Nanobody replacements against the Capnocytophaga esterase TesA

The starting design was a nanobody (VHH) with this sequence: QVQLVESGGGLVQAGGSLRLSCAASGNLPRIYIVGWYRQTPGSQRELVATIEMNRKRGAGNTNYVDSVKGRFTISGDNAKNTVYLQMSSLKPEDTAVYYCNLTNLGRRPYDNEEYWGQGTQVTVSS

Its target was the esterase TesA from Capnocytophaga, possibly a single domain of it: MKHFLITLLAILFAQLSEAQTQKYSTFYVQRANLFRELAITFKDIVFIGNSITNGAEWNELFPRKRVKNRGISGDTSGGVYDRLDAIVKGKPAKIFILIGINDISRGIEVETIVQNMKQIVEKIQNESPKTKIYKIIHRQVKIREIM

Predicted structure:
Amino acid sequence: MKHFLITLLAILFAQLSEAQTQKYSTFYVQRANLFRELAITFKDIVFIGNSITNGAEWNELFPRKRVKNRGISGDTSGGVYDRLDAIVKGKPAKIFILIGINDISRGIEVETIVQNMKQIVEKIQNESPKTKIYKIIHRQVKIREIM
Amino acid sequence: QVQLVESGGGLVQAGGSLRLSCAASGNLPRIYIVGWYRQTPGSQRELVATIEMNRKRGAGNTNYVDSVKGRFTISGDNAKNTVYLQMSSLKPEDTAVYYCNLTNLGRRPYDNEEYWGQGTQVTVSS
Repeated sequence: MKHFLITLLAILFAQLSEAQTQKYSTFYVQRANLFRELAITFKDIVFIGNSITNGAEWNELFPRKRVKNRGISGDTSGGVYDRLDAIVKGKPAKIFILIGINDISRGIEVETIVQNMKQIVEKIQNESPKTKIYKIIHRQVKIREIM
Repeated sequence: QVQLVESGGGLVQAGGSLRLSCAASGNLPRIYIVGWYRQTPGSQRELVATIEMNRKRGAGNTNYVDSVKGRFTISGDNAKNTVYLQMSSLKPEDTAVYYCNLTNLGRRPYDNEEYWGQGTQVTVSS
């Protein structure tokens, strides 16, 4: 009885500790949860990425388009993958993906970044096959390719 | 290993301005994000604004929640390891405890470290 109760409390504490040490930052979790509440429809053009996407004035750049900002500061290719469901379930017309610079800055290997991008594209293709997919190359990545 | 100290809170009339400071000390990472959050009693902490910090390149991109755009400005001073939140056109609904957060973007995915300050009270009277 006492050992069962102690073991049960330890399991509960382990789950509470896991929740407190979630692998994503507070701002990622808050924005990702918000995006789950925000509708995406088949007319929408979605931009997903990091702080460059989050901070861009998409509605001023594309004033007559249904543009939806799904950027999260500090995000990586893995973070984009983990929150794709909220976007692909809406079957949007287009998805523009601008990600990777934070992966590089954090020391994530290029092969891992490529695999994550493949998984992102495959998930969109499988769950929203009519969606047009565009990957935007970061200037720093393009400069490295040229040089 | 990182300590954060907020300052600059207080009582202000609606329409007024305040400047919050978040001074960071300790072993600061090379790349990190500073965020301001606010919390009212009975609610969770809600994001207000973020700024990317790079010890070599200085302050980078900023982001704001819609409710504060055009009224709040987040900025960083790399030499002082301090991030500011300039709050203008304050409204009673801006009344909250404001917390500074520093997130160390780890070398691996899913390996983030967060540090919080103690908070500073902002009260906007109508």

Every structure and outcome here was computed, and none was checked by experiment. Numbering runs sequentially along each chain, without an antibody scheme.

The binder's framework residues Y37, L47 and W116 lay against target T26 and F27, while its T50, E52, N61 and N63 hydrogen-bonded to a polar patch around target S51, N54 and S73. Its CDR3 loop reached both the target's K23 to T26 stretch and the region of target R106. This design was the first running best.

The first step was E52D+D111S. In CDR2, E52 had hydrogen-bonded to target S51, and in CDR3, D111 had only grazed target K23 and R106. The pair outperformed the start in silico and became the running best. D52 kept the bond with a shorter side chain, and the S111 backbone bonded to target R106. Binder N112 gained packing against target Y24 and S25, though L105 and Y110 lost some of theirs and N61 traded its hydrogen bond for packing. A resettled CDR3 may have helped, but neither replacement was tried alone.

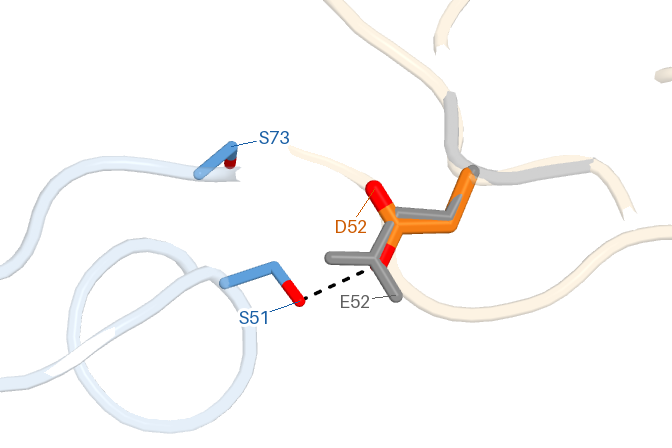
E52D near target S51 and S73, with the old side chain gray, the new one orange and target residues blue. These views use one predicted model apiece and draw its polar contacts as dashes; the discussion ignores those that don't recur across predictions.

Next came T103H+S111E+N112S+E114Y. T103 had brushed target S25, and the S111 backbone had bonded to target R106. N112 and E114 had paired backbone to backbone with target Q22 and Q20, with further bonds that included target R106 and T26, respectively. The set was predicted to destabilize the complex greatly and was dropped. No reliable pose emerged, but serine may have been too short, and tyrosine too bulky, to preserve this polar network.

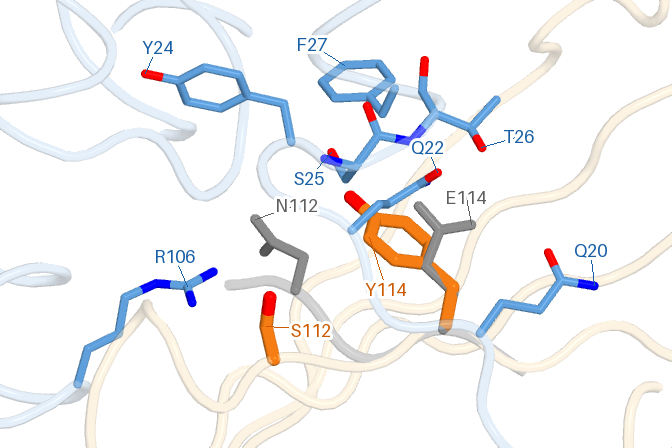
E114Y and N112S overlaid on the earlier pose, near target Q22, T26 and R106.

I31S+N104L+S111D+N112D replaced I31 and N104, which had lightly touched target S105 and R106, respectively, along with S111 and N112, both bonded to that arginine. It underperformed the running best in silico. Its placement was uncertain. Aspartate matches asparagine in size but lacks its side-chain hydrogen-bond donor, which could have mattered at binder position 112.

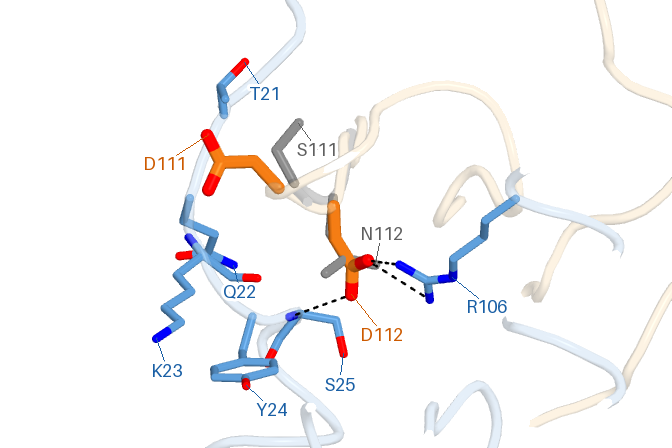
N112D and S111D beside target Q22, K23 and R106.

In D52S+N112W, the old aspartate had bonded to target S51, and the asparagine had nestled against target Y24 and S25. The model predicted strong destabilization of the complex and gave no dependable pose. Tryptophan plausibly crowded a site suited to a small amide, while serine may have fallen short of target S51.

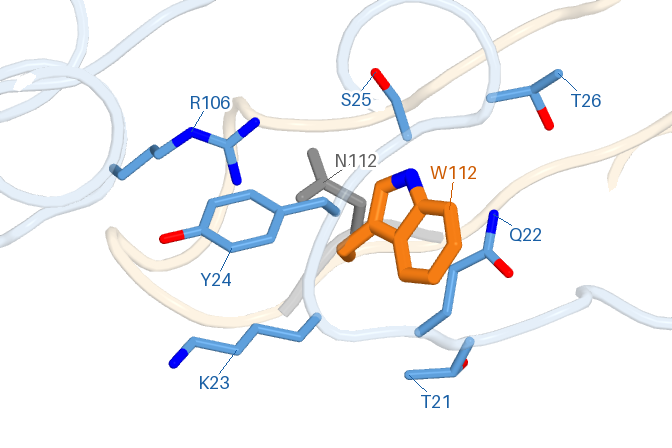
N112W overlaid on the earlier pose, among target Y24, S25 and R106.

I31E+S111R altered a CDR1 residue at the edge of target S105 and the serine whose backbone met target R106. In silico, it underperformed by a wide margin. The binder could not be placed with confidence, so contacts gave no explanation, although a new arginine might have been repelled by target K23 and R106.

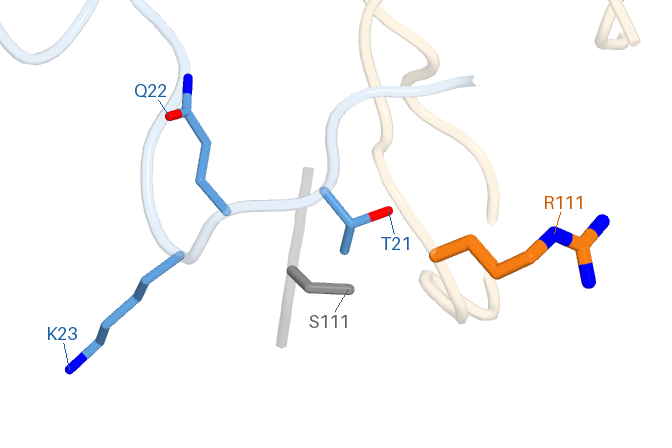
S111R overlaid on the earlier pose, near target T21, Q22 and K23.

The following step was I33P+T103S+S111G+N112S. I33 had rested on target S73, T103 had skimmed target S25, and S111 and N112 had bonded to target R106. These replacements were predicted to destabilize the complex severely, and its geometry was unresolved. Proline restricts a backbone and glycine loosens it, so altered loop shapes may have compounded the loss of the asparagine.

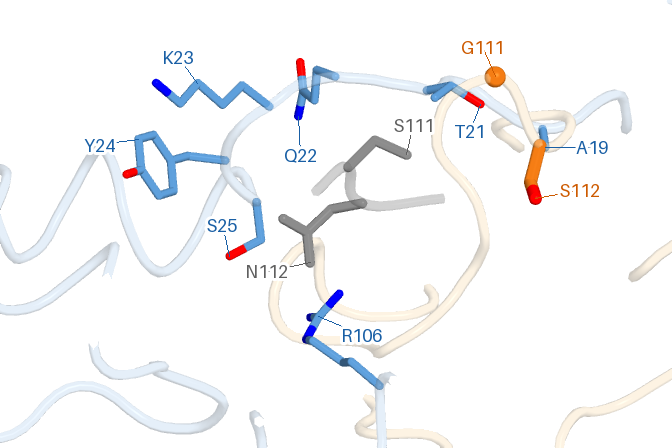
N112S and S111G overlaid on the earlier pose, beside target Q22, K23 and R106.

R107I+N112S+E114R+Y115L changed the residues paired with target Q22 and Q20, plus R107, which had grazed target S105 and R106, and Y115, which had lain against target E18 and A19. It heavily underperformed in silico, with no trustworthy pose. Shortening N112 while reversing the charge of E114 probably disturbed the pairing.

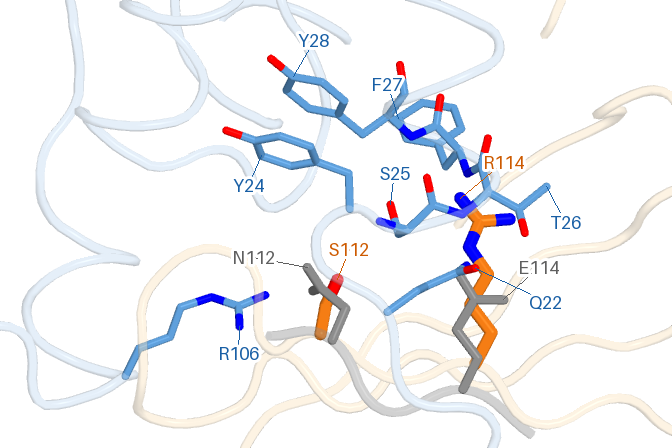
N112S and E114R overlaid on the earlier pose, near target Q22, T26 and R106.

Before L105F+R108L+E114H+Y115V, L105 had sat loosely by target G74, N102, S105 and R106, and the R108 backbone had bonded to that arginine. E114 had bonded to target Q20, Q22 and T26, with Y115 against target E18 and A19. A large destabilization of the complex was predicted. New contacts could not be assigned, but losing the glutamate's hydrogen bonds was one plausible cause.

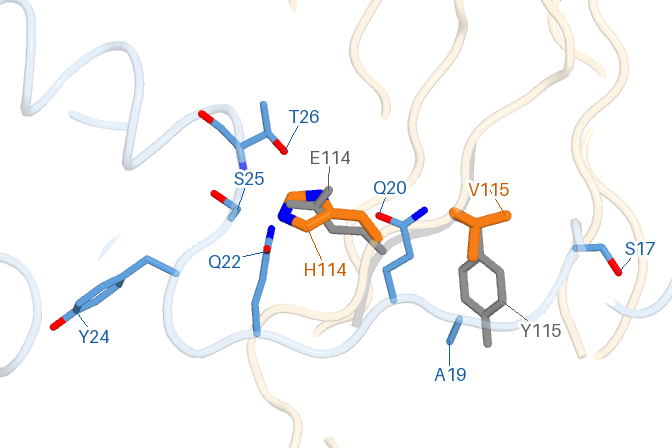
E114H and Y115V overlaid on the earlier pose, by target A19, Q20 and T26.

T103K+R107I+R108K+P109L removed a proline that had leaned on target I108. T103 and R107 had made only glancing contacts, and R108 had reached target R106 through its backbone. This variant also underperformed greatly in silico and had no clear placement. The proline's rigid ring may have been holding the CDR3 turn in shape.

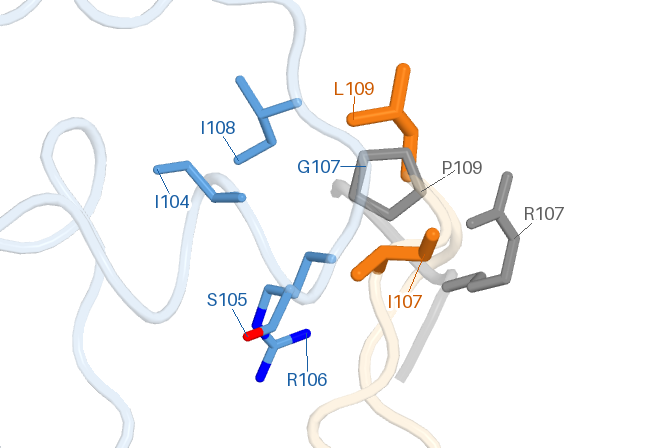
P109L and R107I overlaid on the earlier pose, near target S105, R106 and I108.

With E52D+D111S still the running best, the next step was L105I+G106S+S111D+Y115F. L105 and G106 had brushed target S105 and R106, the S111 backbone had bonded to target R106, and Y115 had covered target E18 and A19. The set was predicted to stabilize the complex greatly and became the running best.

I105 now packed against target R106, as did binder P109, and the binder's R107 backbone gained a bond to it. Binder Y110 regained contact with target K23. S106 remained peripheral, F115 kept target A19, and the restored D111 gave up the serine's backbone bond. Isoleucine branches close to the backbone and serine is less flexible than glycine, so they may have firmed the loop around target R106, though no single replacement could be credited.

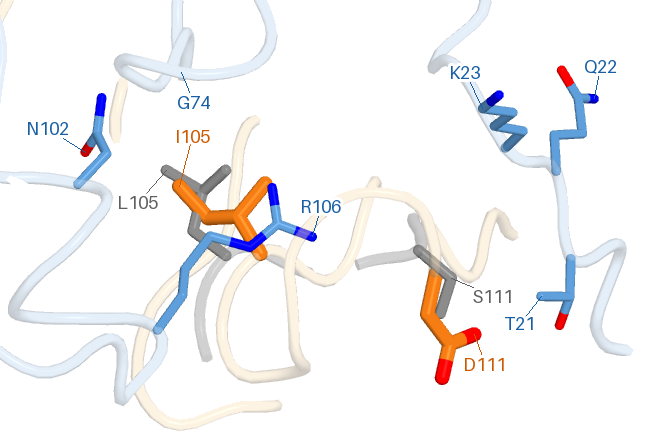
S111D and L105I with target K23, G74, N102 and R106.

On this new background, R108L+N112M replaced residues that had both bonded to target R106, with N112 also holding the backbone of target Q22 and K23. It sharply underperformed in silico. No convincing pose was found, but methionine cannot reproduce an amide's hydrogen bonds, which may explain the loss.

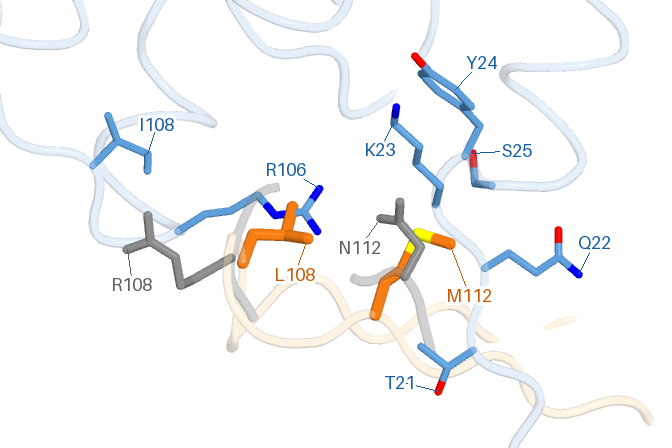
N112M and R108L overlaid on the earlier pose, near target K23, R106 and I108.

In R108K+E114Y, the arginine's backbone had bonded to target R106, and the glutamate had bonded to target Q20 and T26. The pair was predicted to destabilize the complex markedly, leaving the pose uncertain. Because lysine preserved the positive charge, exchanging a carboxylate for an aromatic ring seemed the likelier cause.

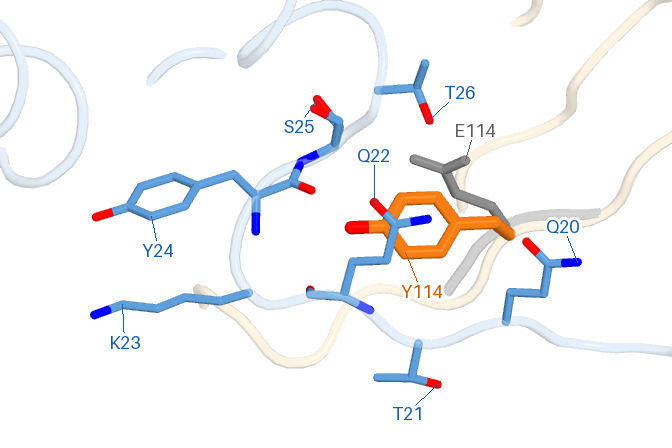
E114Y overlaid on the earlier pose, beside target Q20, Q22 and T26.

P109Q+Y110K+E113H+F115H followed. P109 had packed against target T76, R106 and I108. Y110 had lain along target K23 and Y24 and bonded to target G78 and D82, while E113 and F115 had touched target A19. In silico the variant far underperformed the running best, and its contacts were unresolved. Flexible polar chains probably substituted poorly for the proline and tyrosine rings.

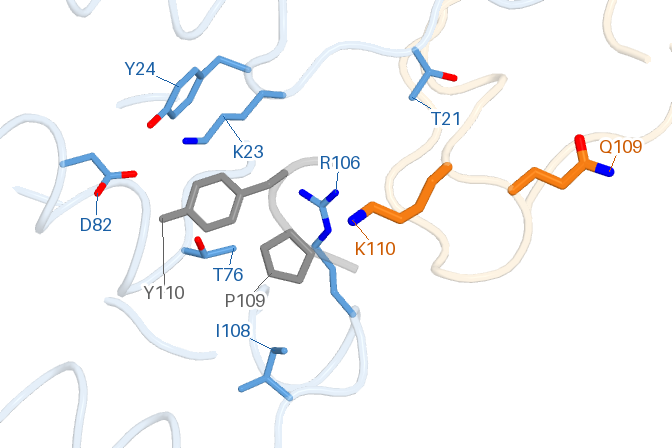
Y110K and P109Q overlaid on the earlier pose, among target Y24, T76, D82 and I108.

D52G+R107Y changed the aspartate bonded to target S51 and the arginine whose backbone met target R106. The prediction was a strongly destabilized complex with no settled pose. Glycine offers no side chain to bond with, which may have cost the CDR2 contact, though tyrosine could also have disturbed CDR3.

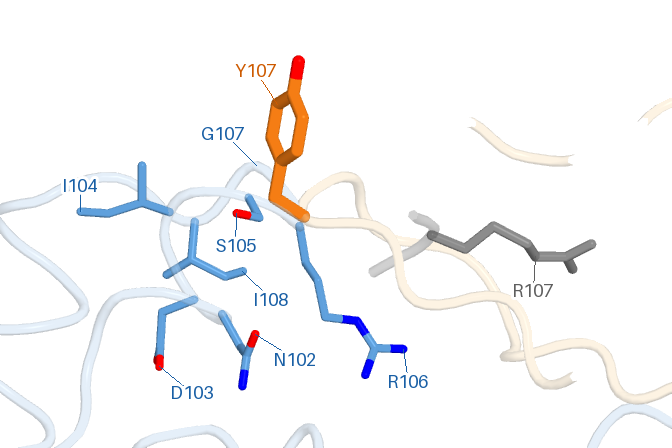
R107Y overlaid on the earlier pose, near target S105, R106 and I108.

In R30S+T50H+D111L+N112L, R30 had bonded to the backbone of target S105, T50 to target S73, and N112 to target Q22, K23 and R106, which D111 had only skirted. It underperformed severely in silico and could not be placed reliably. Stripping hydrogen-bonding groups from separate parts of the interface was a likely reason.

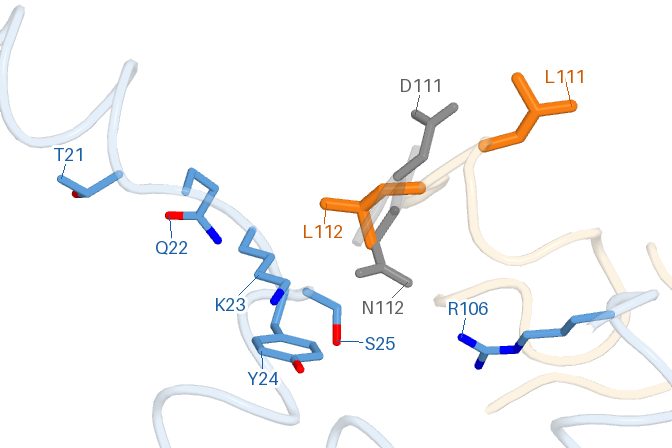
N112L and D111L overlaid on the earlier pose, by target Q22, K23 and R106.

The best design overall carried E52D+L105I+G106S+Y115F, with position 111 back at aspartate, and far outperformed the start in silico. Its interface was confidently modelled, and its sequence was: QVQLVESGGGLVQAGGSLRLSCAASGNLPRIYIVGWYRQTPGSQRELVATIDMNRKRGAGNTNYVDSVKGRFTISGDNAKNTVYLQMSSLKPEDTAVYYCNLTNISRRPYDNEEFWGQGTQVTVSS

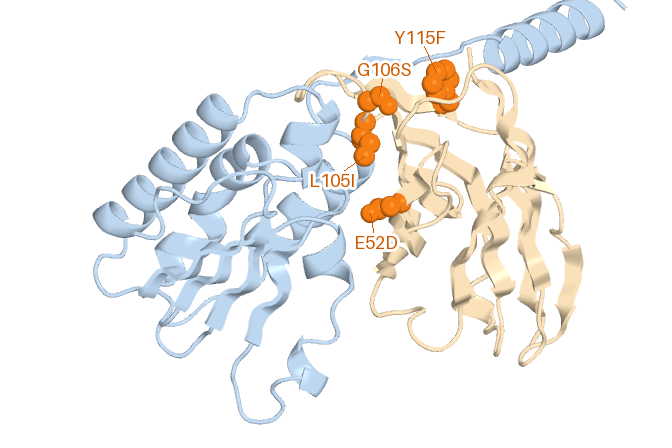
The whole final complex, with the target pale blue, the binder pale orange and side chains that differ from the start as orange spheres.

The predictions favored a CDR3 that paired with the target's Q20 to Q22 strand and wrapped around target R106. That meant a small amide at binder position 112, a carboxylate at 114 for target T26, a branched hydrophobic residue at 105, proline at 109, and tyrosine at 110 reaching target D82. Elsewhere, the favored binder kept aromatic or hydrophobic I33, Y37, L47 and W116 around target T26 and F27, and short polar T50, D52 and N63 at the target's S51, N54 and S73 patch.

Binder position 111 accepted serine or aspartate, and 115 accepted tyrosine or phenylalanine. The predictions disfavored every variant that replaced N112, E114 or any of R107 to Y110, so bulky, hydrophobic or charge-reversing changes there appeared best avoided. Since replacements always came in groups, each preference for a single position remained an inference.